Scientist: The target is a gamma-glutamylcyclotransferase family protein from Anoxynatronum, and the binder is a 63-residue minibinder.

Target sequence: MDQSSMEVLVFVYGTLMQGRSNHHYLSNSQRLGEGIVQDYQLYHLGEYPGMVPSVGCQVKGEVYRINETTLAQLDELEDEGGEYRRVKMPVTMAAVTLEEVYSYVYQLPVDEEWAVPLRQQPWSS

Starting binder: QMSERERRMYRMLEALRRLAGTTRERRIADRLERLARTGDPEIKERVRRAVDRLAERWEERER

In silico complex, binder last:
Amino acid sequence: MDQSSMEVLVFVYGTLMQGRSNHHYLSNSQRLGEGIVQDYQLYHLGEYPGMVPSVGCQVKGEVYRINETTLAQLDELEDEGGEYRRVKMPVTMAAVTLEEVYSYVYQLPVDEEWAVPLRQQPWSS
Amino acid sequence: QMSERERRMYRMLEALRRLAGTTRERRIADRLERLARTGDPEIKERVRRAVDRLAERWEERER
Repeated sequence: MDQSSMEVLVFVYGTLMQGRSNHHYLSNSQRLGEGIVQDYQLYHLGEYPGMVPSVGCQVKGEVYRINETTLAQLDELEDEGGEYRRVKMPVTMAAVTLEEVYSYVYQLPVDEEWAVPLRQQPWSS
Repeated sequence: QMSERERRMYRMLEALRRLAGTTRERRIADRLERLARTGDPEIKERVRRAVDRLAERWEERER
């Protein structure tokens, strides 16, 4: 019955990062630090970014430990199942790779002209 | 010469725009429309599939 004690890890790379417009969704969650995911490409989508599977590319972001209530709020914010899909992936932090980290993968078509190269990451609006 | 499938895609984009209830949703529709205008058939097909899925989803949220 006590599902409030379950915690998961999430990798965020856009408006949820520290200092960004939606960070307040994570104000009660523990920030673990900066991380990198492999084989994803970051895209500008206007006022927010998205990432799409892309072999050989990388995305910089931040890792948080969150509870299930926060995870449900992020699913709603990200329109999970529509604009984004929540996926588990490895995330590398300094000297360790965390194998089971949630993140939000963009599901709609993109233009390669919108790509954000690694040297311009982490994303900034 | 626009194909029948392409004409359906543009009608579906117009319908999707009418379903948009937020600024974010309107920007999604605008983004998809810009992609549809590339002339690339593969991109157009991906846009068509995305429009179908979003229209169904946005109609269902109205319940």

How does it sit?

Colleague: Its second and third helices lie across a site made mostly of loops. Binder arginines meet the target's acidic E47, D79 and E83, while leucines rest on the target's L108 to D111 stretch and W114. All structures and outcomes here are computed, not measured, and may be mistaken.

Scientist: What does I28V+L32N+L35F do? Binder I28 rests on target E83, L32 on P109, and L35 on P109, V110, D111 and W114.

Colleague: It ranks far lower, with no reliable binding pose. Shrinking one hydrophobic side chain, making another polar and enlarging the third may spoil the fit, but their effects can't be separated.

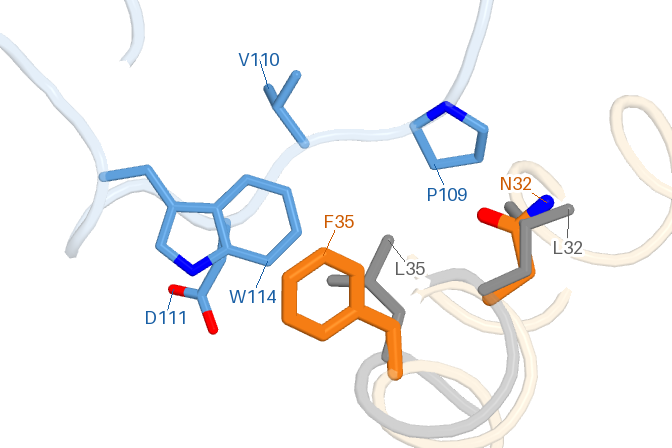
L35F and L32N, overlaid on the earlier pose near target P109, V110, D111 and W114, with old side chains gray, new ones orange and target residues blue. In every panel, a dashed line is a polar contact in that particular model; some don't hold up in repeat predictions, and the text doesn't count them.

Scientist: And R27K+I28K+L32M? R27 forms a salt bridge with target E47, while I28 and L32 lie against E83 and P109.

Colleague: Predicted binding is much weaker, and the placement is uncertain. Lysine at 28 might seem to suit target E83, but it may put a charge where hydrophobic packing is needed.

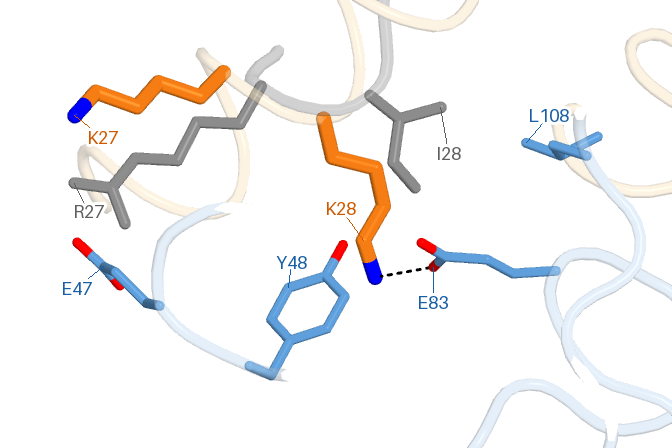
I28K and R27K with target E47, Y48, E83 and L108.

Scientist: What about V47Y alone? That valine only grazes target P109.

Colleague: It is expected to reduce affinity sharply, and no convincing complex emerges. The ring probably needs more room than this spot offers.

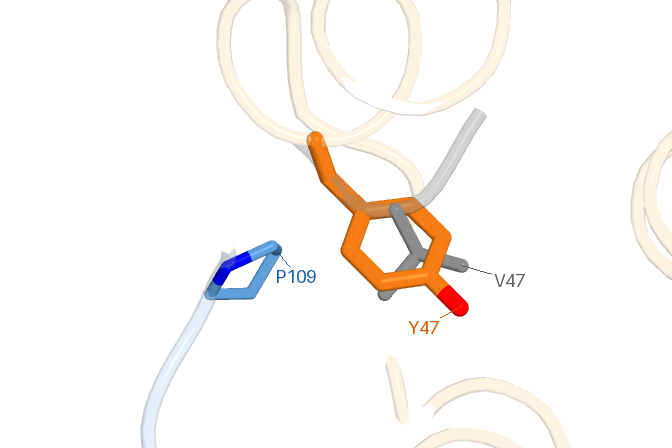
V47Y beside target P109.

Scientist: How does A50F+R53S+L54M fare? A50 sits against target P109, R53 brushes G81 and Q107, and L54 contacts L108.

Colleague: It ranks much lower, without a dependable pose. Phenylalanine could crowd the proline that alanine fits beside, though the other mutations may contribute.

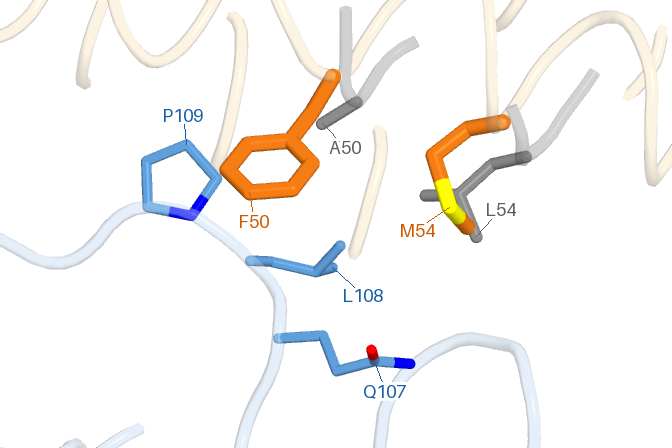
A50F and L54M with target Q107, L108 and P109.

Scientist: And E25K+R61Q? Neither original residue keeps a contact with the target.

Colleague: This is predicted to bind more tightly and becomes the best design so far, so both mutations carry forward. K25 makes no lasting contact, while Q61 lightly touches target D79. Glutamine can donate a hydrogen bond to an aspartate, but such a faint contact doesn't establish which mutation helps.

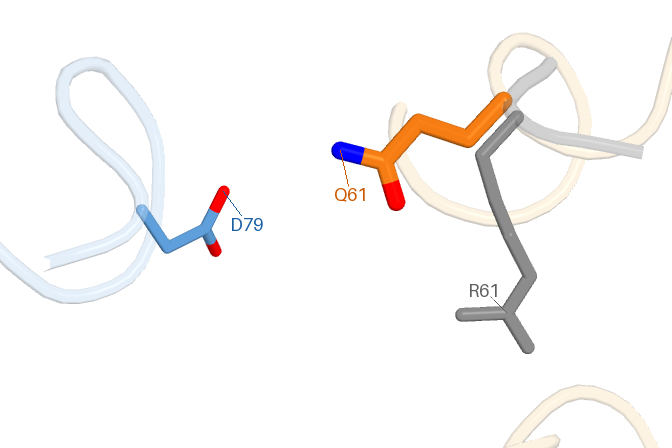
R61Q near target D79.

Scientist: On that background, what about R31K+V47I+L54K? R31 hydrogen-bonds to the target's L45 backbone, Y48 and Y106, lies against L45 and W114, and pairs with E83. V47 now rests on P109, and L54 on L108.

Colleague: Predicted binding is far weaker, with no trustworthy pose. Lysine keeps R31's charge but lacks the flat guanidinium group that bonds in several directions. A charge in place of L54 could also hurt.

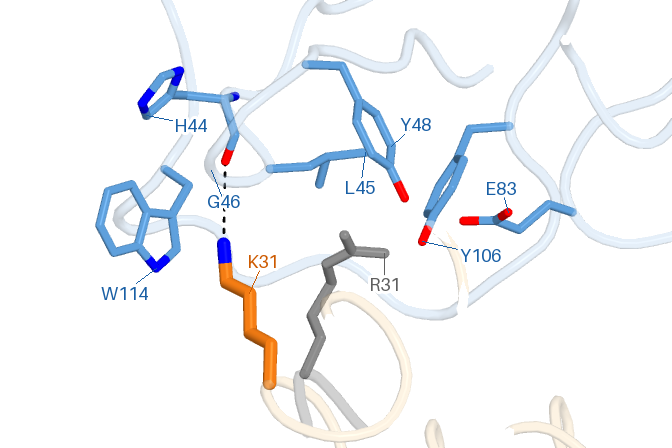
R31K among target L45, Y48, E83, Y106 and W114.

Scientist: What happens with R27Y+L35Y? R27 lies along target E47 and pairs with its charge, and L35 nestles between P109 to D111 and W114.

Colleague: It ranks far below the best design so far and finds no clear placement. Tyrosine cannot form the salt bridge at 27 and may be too bulky at 35.

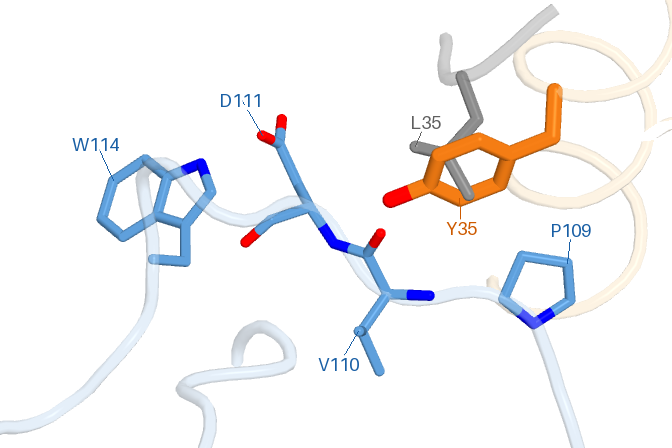
L35Y with target P109, V110, D111 and W114.

Scientist: And I28L+R31I+R46E? I28 touches target E83, R31 holds its network around Y48, E83 and Y106, and R46 leans on P109.

Colleague: The combination is expected to reduce affinity greatly, and the pose is unresolved. Isoleucine offers none of R31's side-chain hydrogen bonds, and glutamate brings negative charge toward an acidic target. Either could matter.

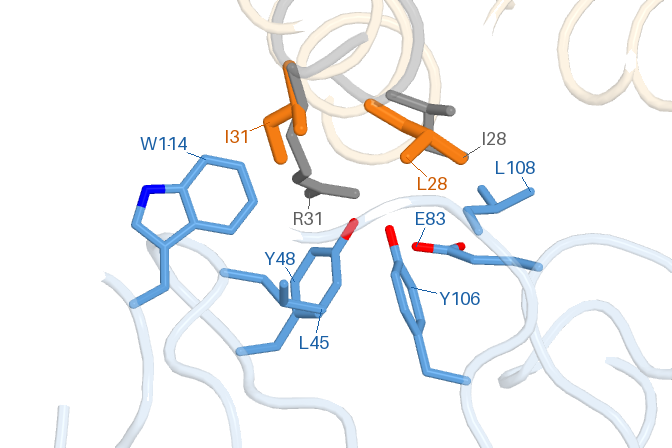
R31I and I28L with target L45, Y48, E83, Y106, L108 and W114.

Scientist: What about R7Q+R18E? Both arginines are on the first helix, with no sustained target contact.

Colleague: The ranking is about the same, and the pair isn't kept. Neither replacement engages the target, which may be why the charge change matters little.

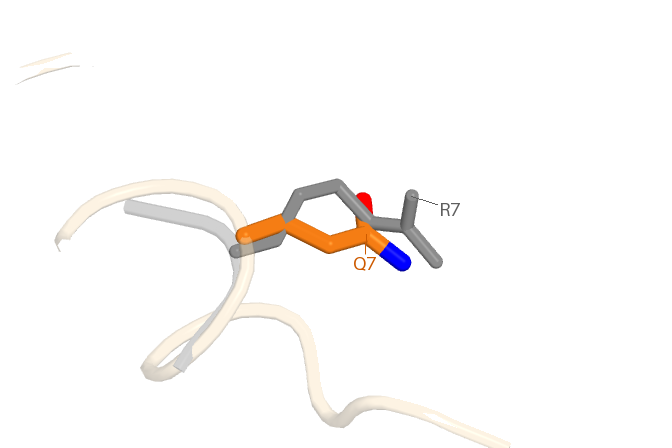
R7Q, with no target residue close enough to draw.

Scientist: And E14G, at another first-helix position off the interface?

Colleague: Predicted binding is essentially unchanged, so E14 stays. Glycine makes no contact either. It generally destabilizes helices, but no cost shows here.

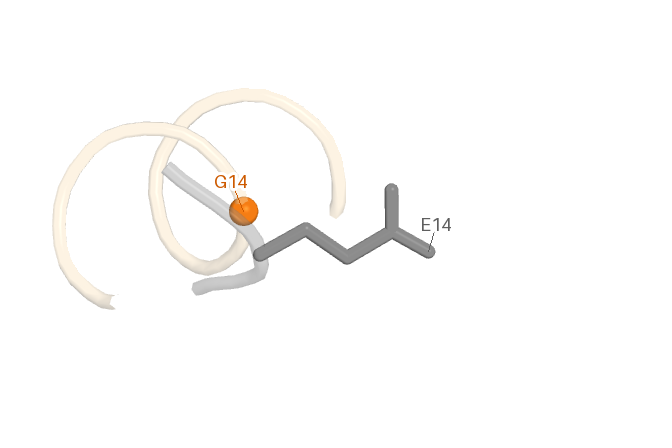
E14G, with no target residue within drawing range.

Scientist: What does R34Y do? R34 is on the second helix and has no persistent target partner.

Colleague: It is expected to enhance affinity, making this the best design so far. Y34 settles against target W114, which binder R31 and L35 also touch. Aromatic packing on the tryptophan likely explains the gain, which belongs to this mutation alone.

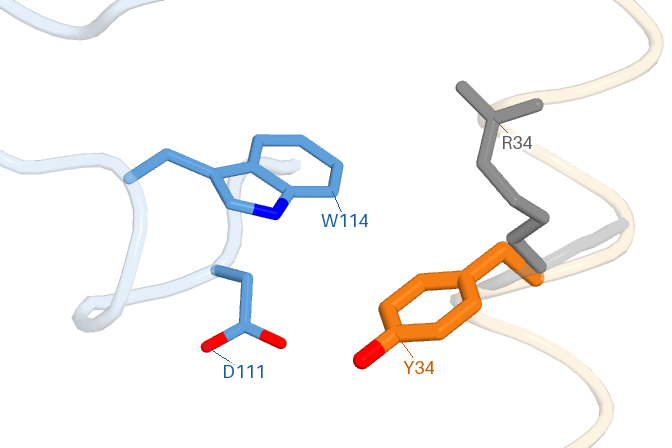
R34Y beside target D111 and W114.

Scientist: From there, how about R24M+Y34N? R24 rests on target Y48, hydrogen-bonds to the L77 backbone and forms salt bridges with E78 and E83. Y34 has its contact with W114.

Colleague: It ranks far lower. M24 still touches target Y48 but loses the polar bonds, and N34 no longer holds W114. Binder R31 also stops packing against target L45, and Q61 loses the hydrogen bond it had by now formed with D79. Both mutations plausibly cost something.

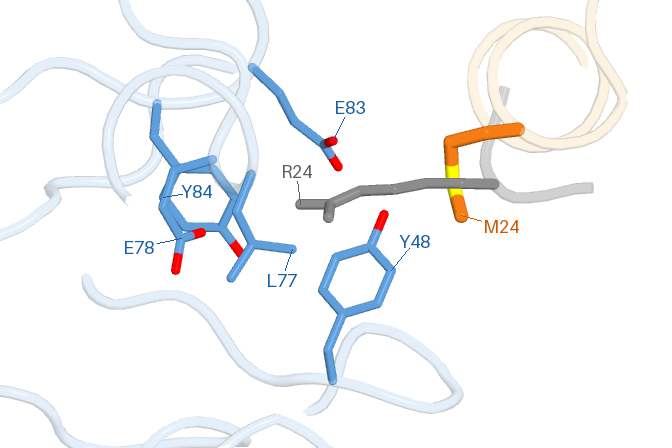
R24M among target Y48, L77, E78, E83 and Y84.

Scientist: And R31N+L35I+L54R? R31 has its network around target E83, L35 sits between P109 and W114, and L54 now covers G82 as well as L108.

Colleague: It is predicted to bind much more weakly, with no credible pose. Asparagine is probably too short for R31's partners, while the branching at 35 and charge at 54 may disturb packing.

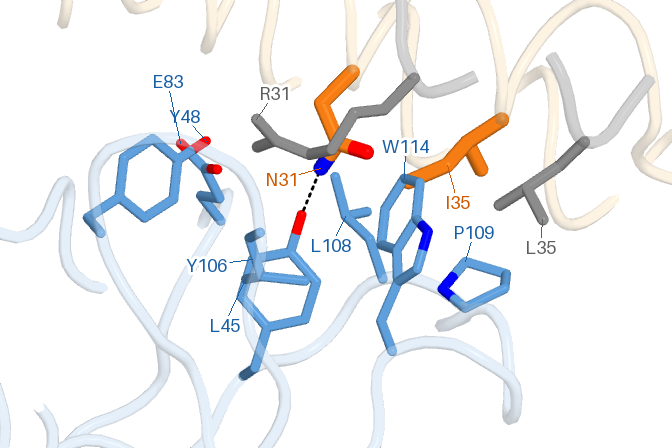
R31N and L35I with target L45, Y48, E83, Y106, P109 and W114.

Scientist: What about L35F+R46A+L54R? L35 and R46 both touch target P109, with L35 reaching V110, D111 and W114 too. L54 lies on G82 and L108.

Colleague: Predicted binding is far weaker, and the arrangement is uncertain. R31 is retained, so that arginine alone seems insufficient when the packing around target L108 and P109 changes.

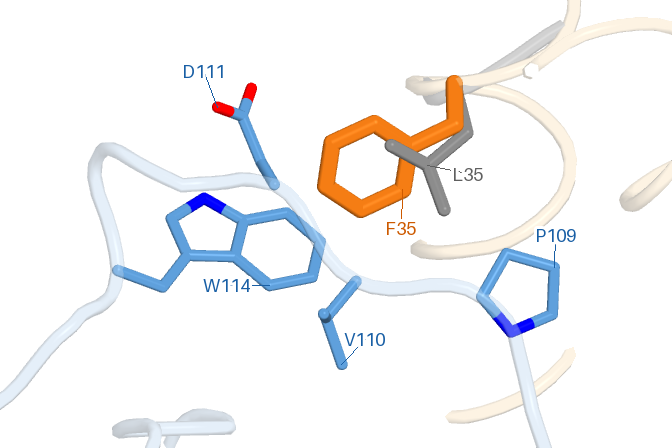
L35F, overlaid on the earlier pose, with target P109, V110, D111 and W114.

Scientist: And just L32V? The leucine rests on target P109.

Colleague: That ranks lower. Valine loses steady contact with the proline, presumably because it is shorter. Binder R46 also comes off target P109, and R24 loses its salt bridge to E78, suggesting a wider shift.

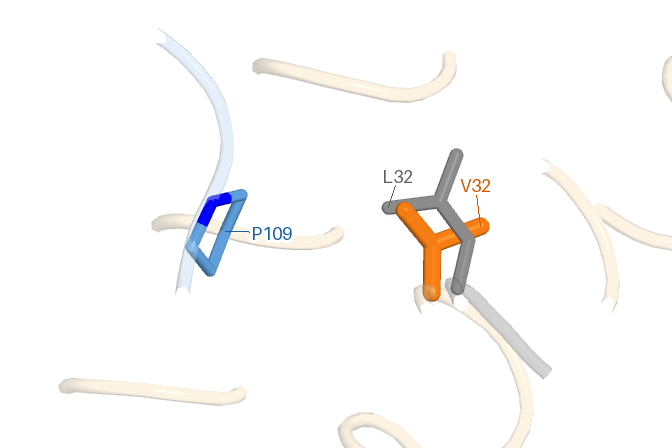
L32V near target P109.

Scientist: How does L35R+L54A+Q61E do? L35 fills the space by target P109 and W114, L54 touches G82 and L108, and Q61 hydrogen-bonds to D79.

Colleague: A large reduction in affinity is expected, with no reliable pose. Arginine puts a charge into a largely hydrophobic contact, alanine removes packing surface, and glutamate may repel target D79. Their shares are unknown.

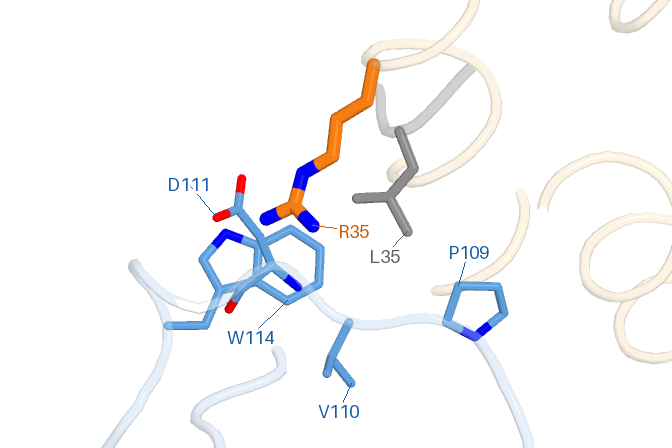
L35R, overlaid on the earlier pose, with target P109, V110, D111 and W114.

Scientist: What about I43M+R49D+V51A? All are on the third helix, and none holds a target contact.

Colleague: Predicted binding is stronger, and all three carry into the best design so far. M43 grazes target P109 and V110, while D49 and A51 make no lasting contact. Meanwhile, binder R24 loses its salt bridge to target E78, and V47 stops packing on P109. The contacts don't clearly explain the gain.

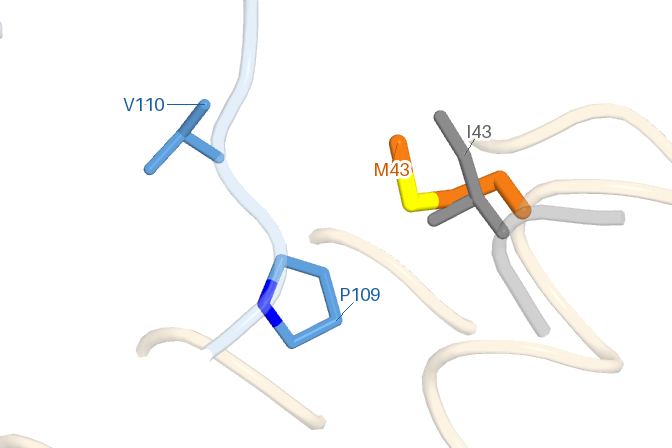
I43M near target P109 and V110.

Scientist: And R11A? That first-helix arginine has no regular target partner.

Colleague: It ranks about level and isn't adopted. Alanine doesn't engage the target either, consistent with this helix playing little direct part.

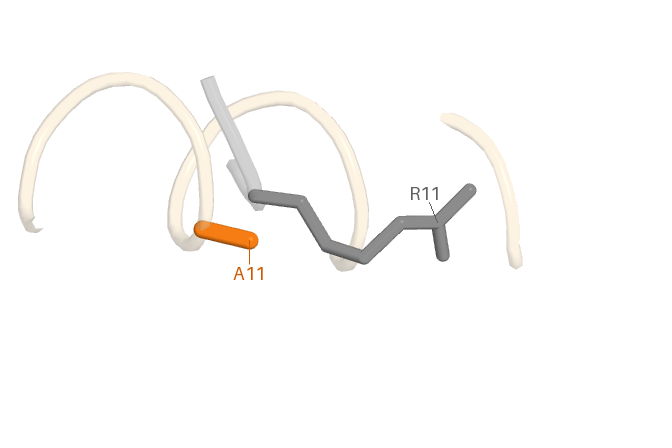
R11A, with no target residue near enough to show.

Scientist: Which design is best overall?

Colleague: The one carrying E25K+R34Y+I43M+R49D+V51A+R61Q. It ranks far higher than the start, and its interface is predicted with confidence.

Final binder: QMSERERRMYRMLEALRRLAGTTRKRRIADRLEYLARTGDPEMKERVRDAADRLAERWEEQER

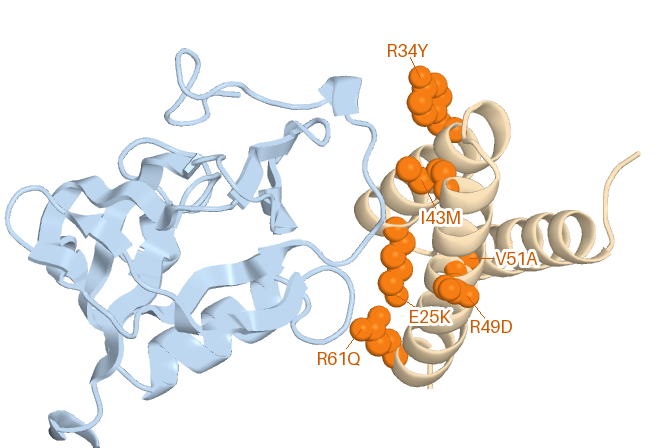
The whole final complex, with the target pale blue, the binder pale orange and side chains that differ from the start as orange spheres.

Scientist: So what does this target want from a binder?

Colleague: The predictions favor arginines facing its acidic loops: binder R24 and R31 at target E83, R27 at E47, and R57 at D79. R31 also bonds to the target's L45 backbone, Y48 and Y106. Nearby, binder I28 packs against target E83, and a neutral glutamine at 61 hydrogen-bonds to D79.

They also favor closely fitted hydrophobic side chains: binder L32, L35 and a small A50 around target P109, joined by R46, with L54 on L108 and an aromatic Y34 on W114. Single mutations support tyrosine at 34, leucine over valine at 32, and avoiding a bulky ring at 47. The other preferences rest on combined mutations or, for R57, on contacts alone.

The tested first-helix positions tolerate change, and the gains come at the edges of the interface or beyond. The predictions argue against replacing the contacting arginines, or changing the size or charge of the leucines packed against target L108, P109 and W114.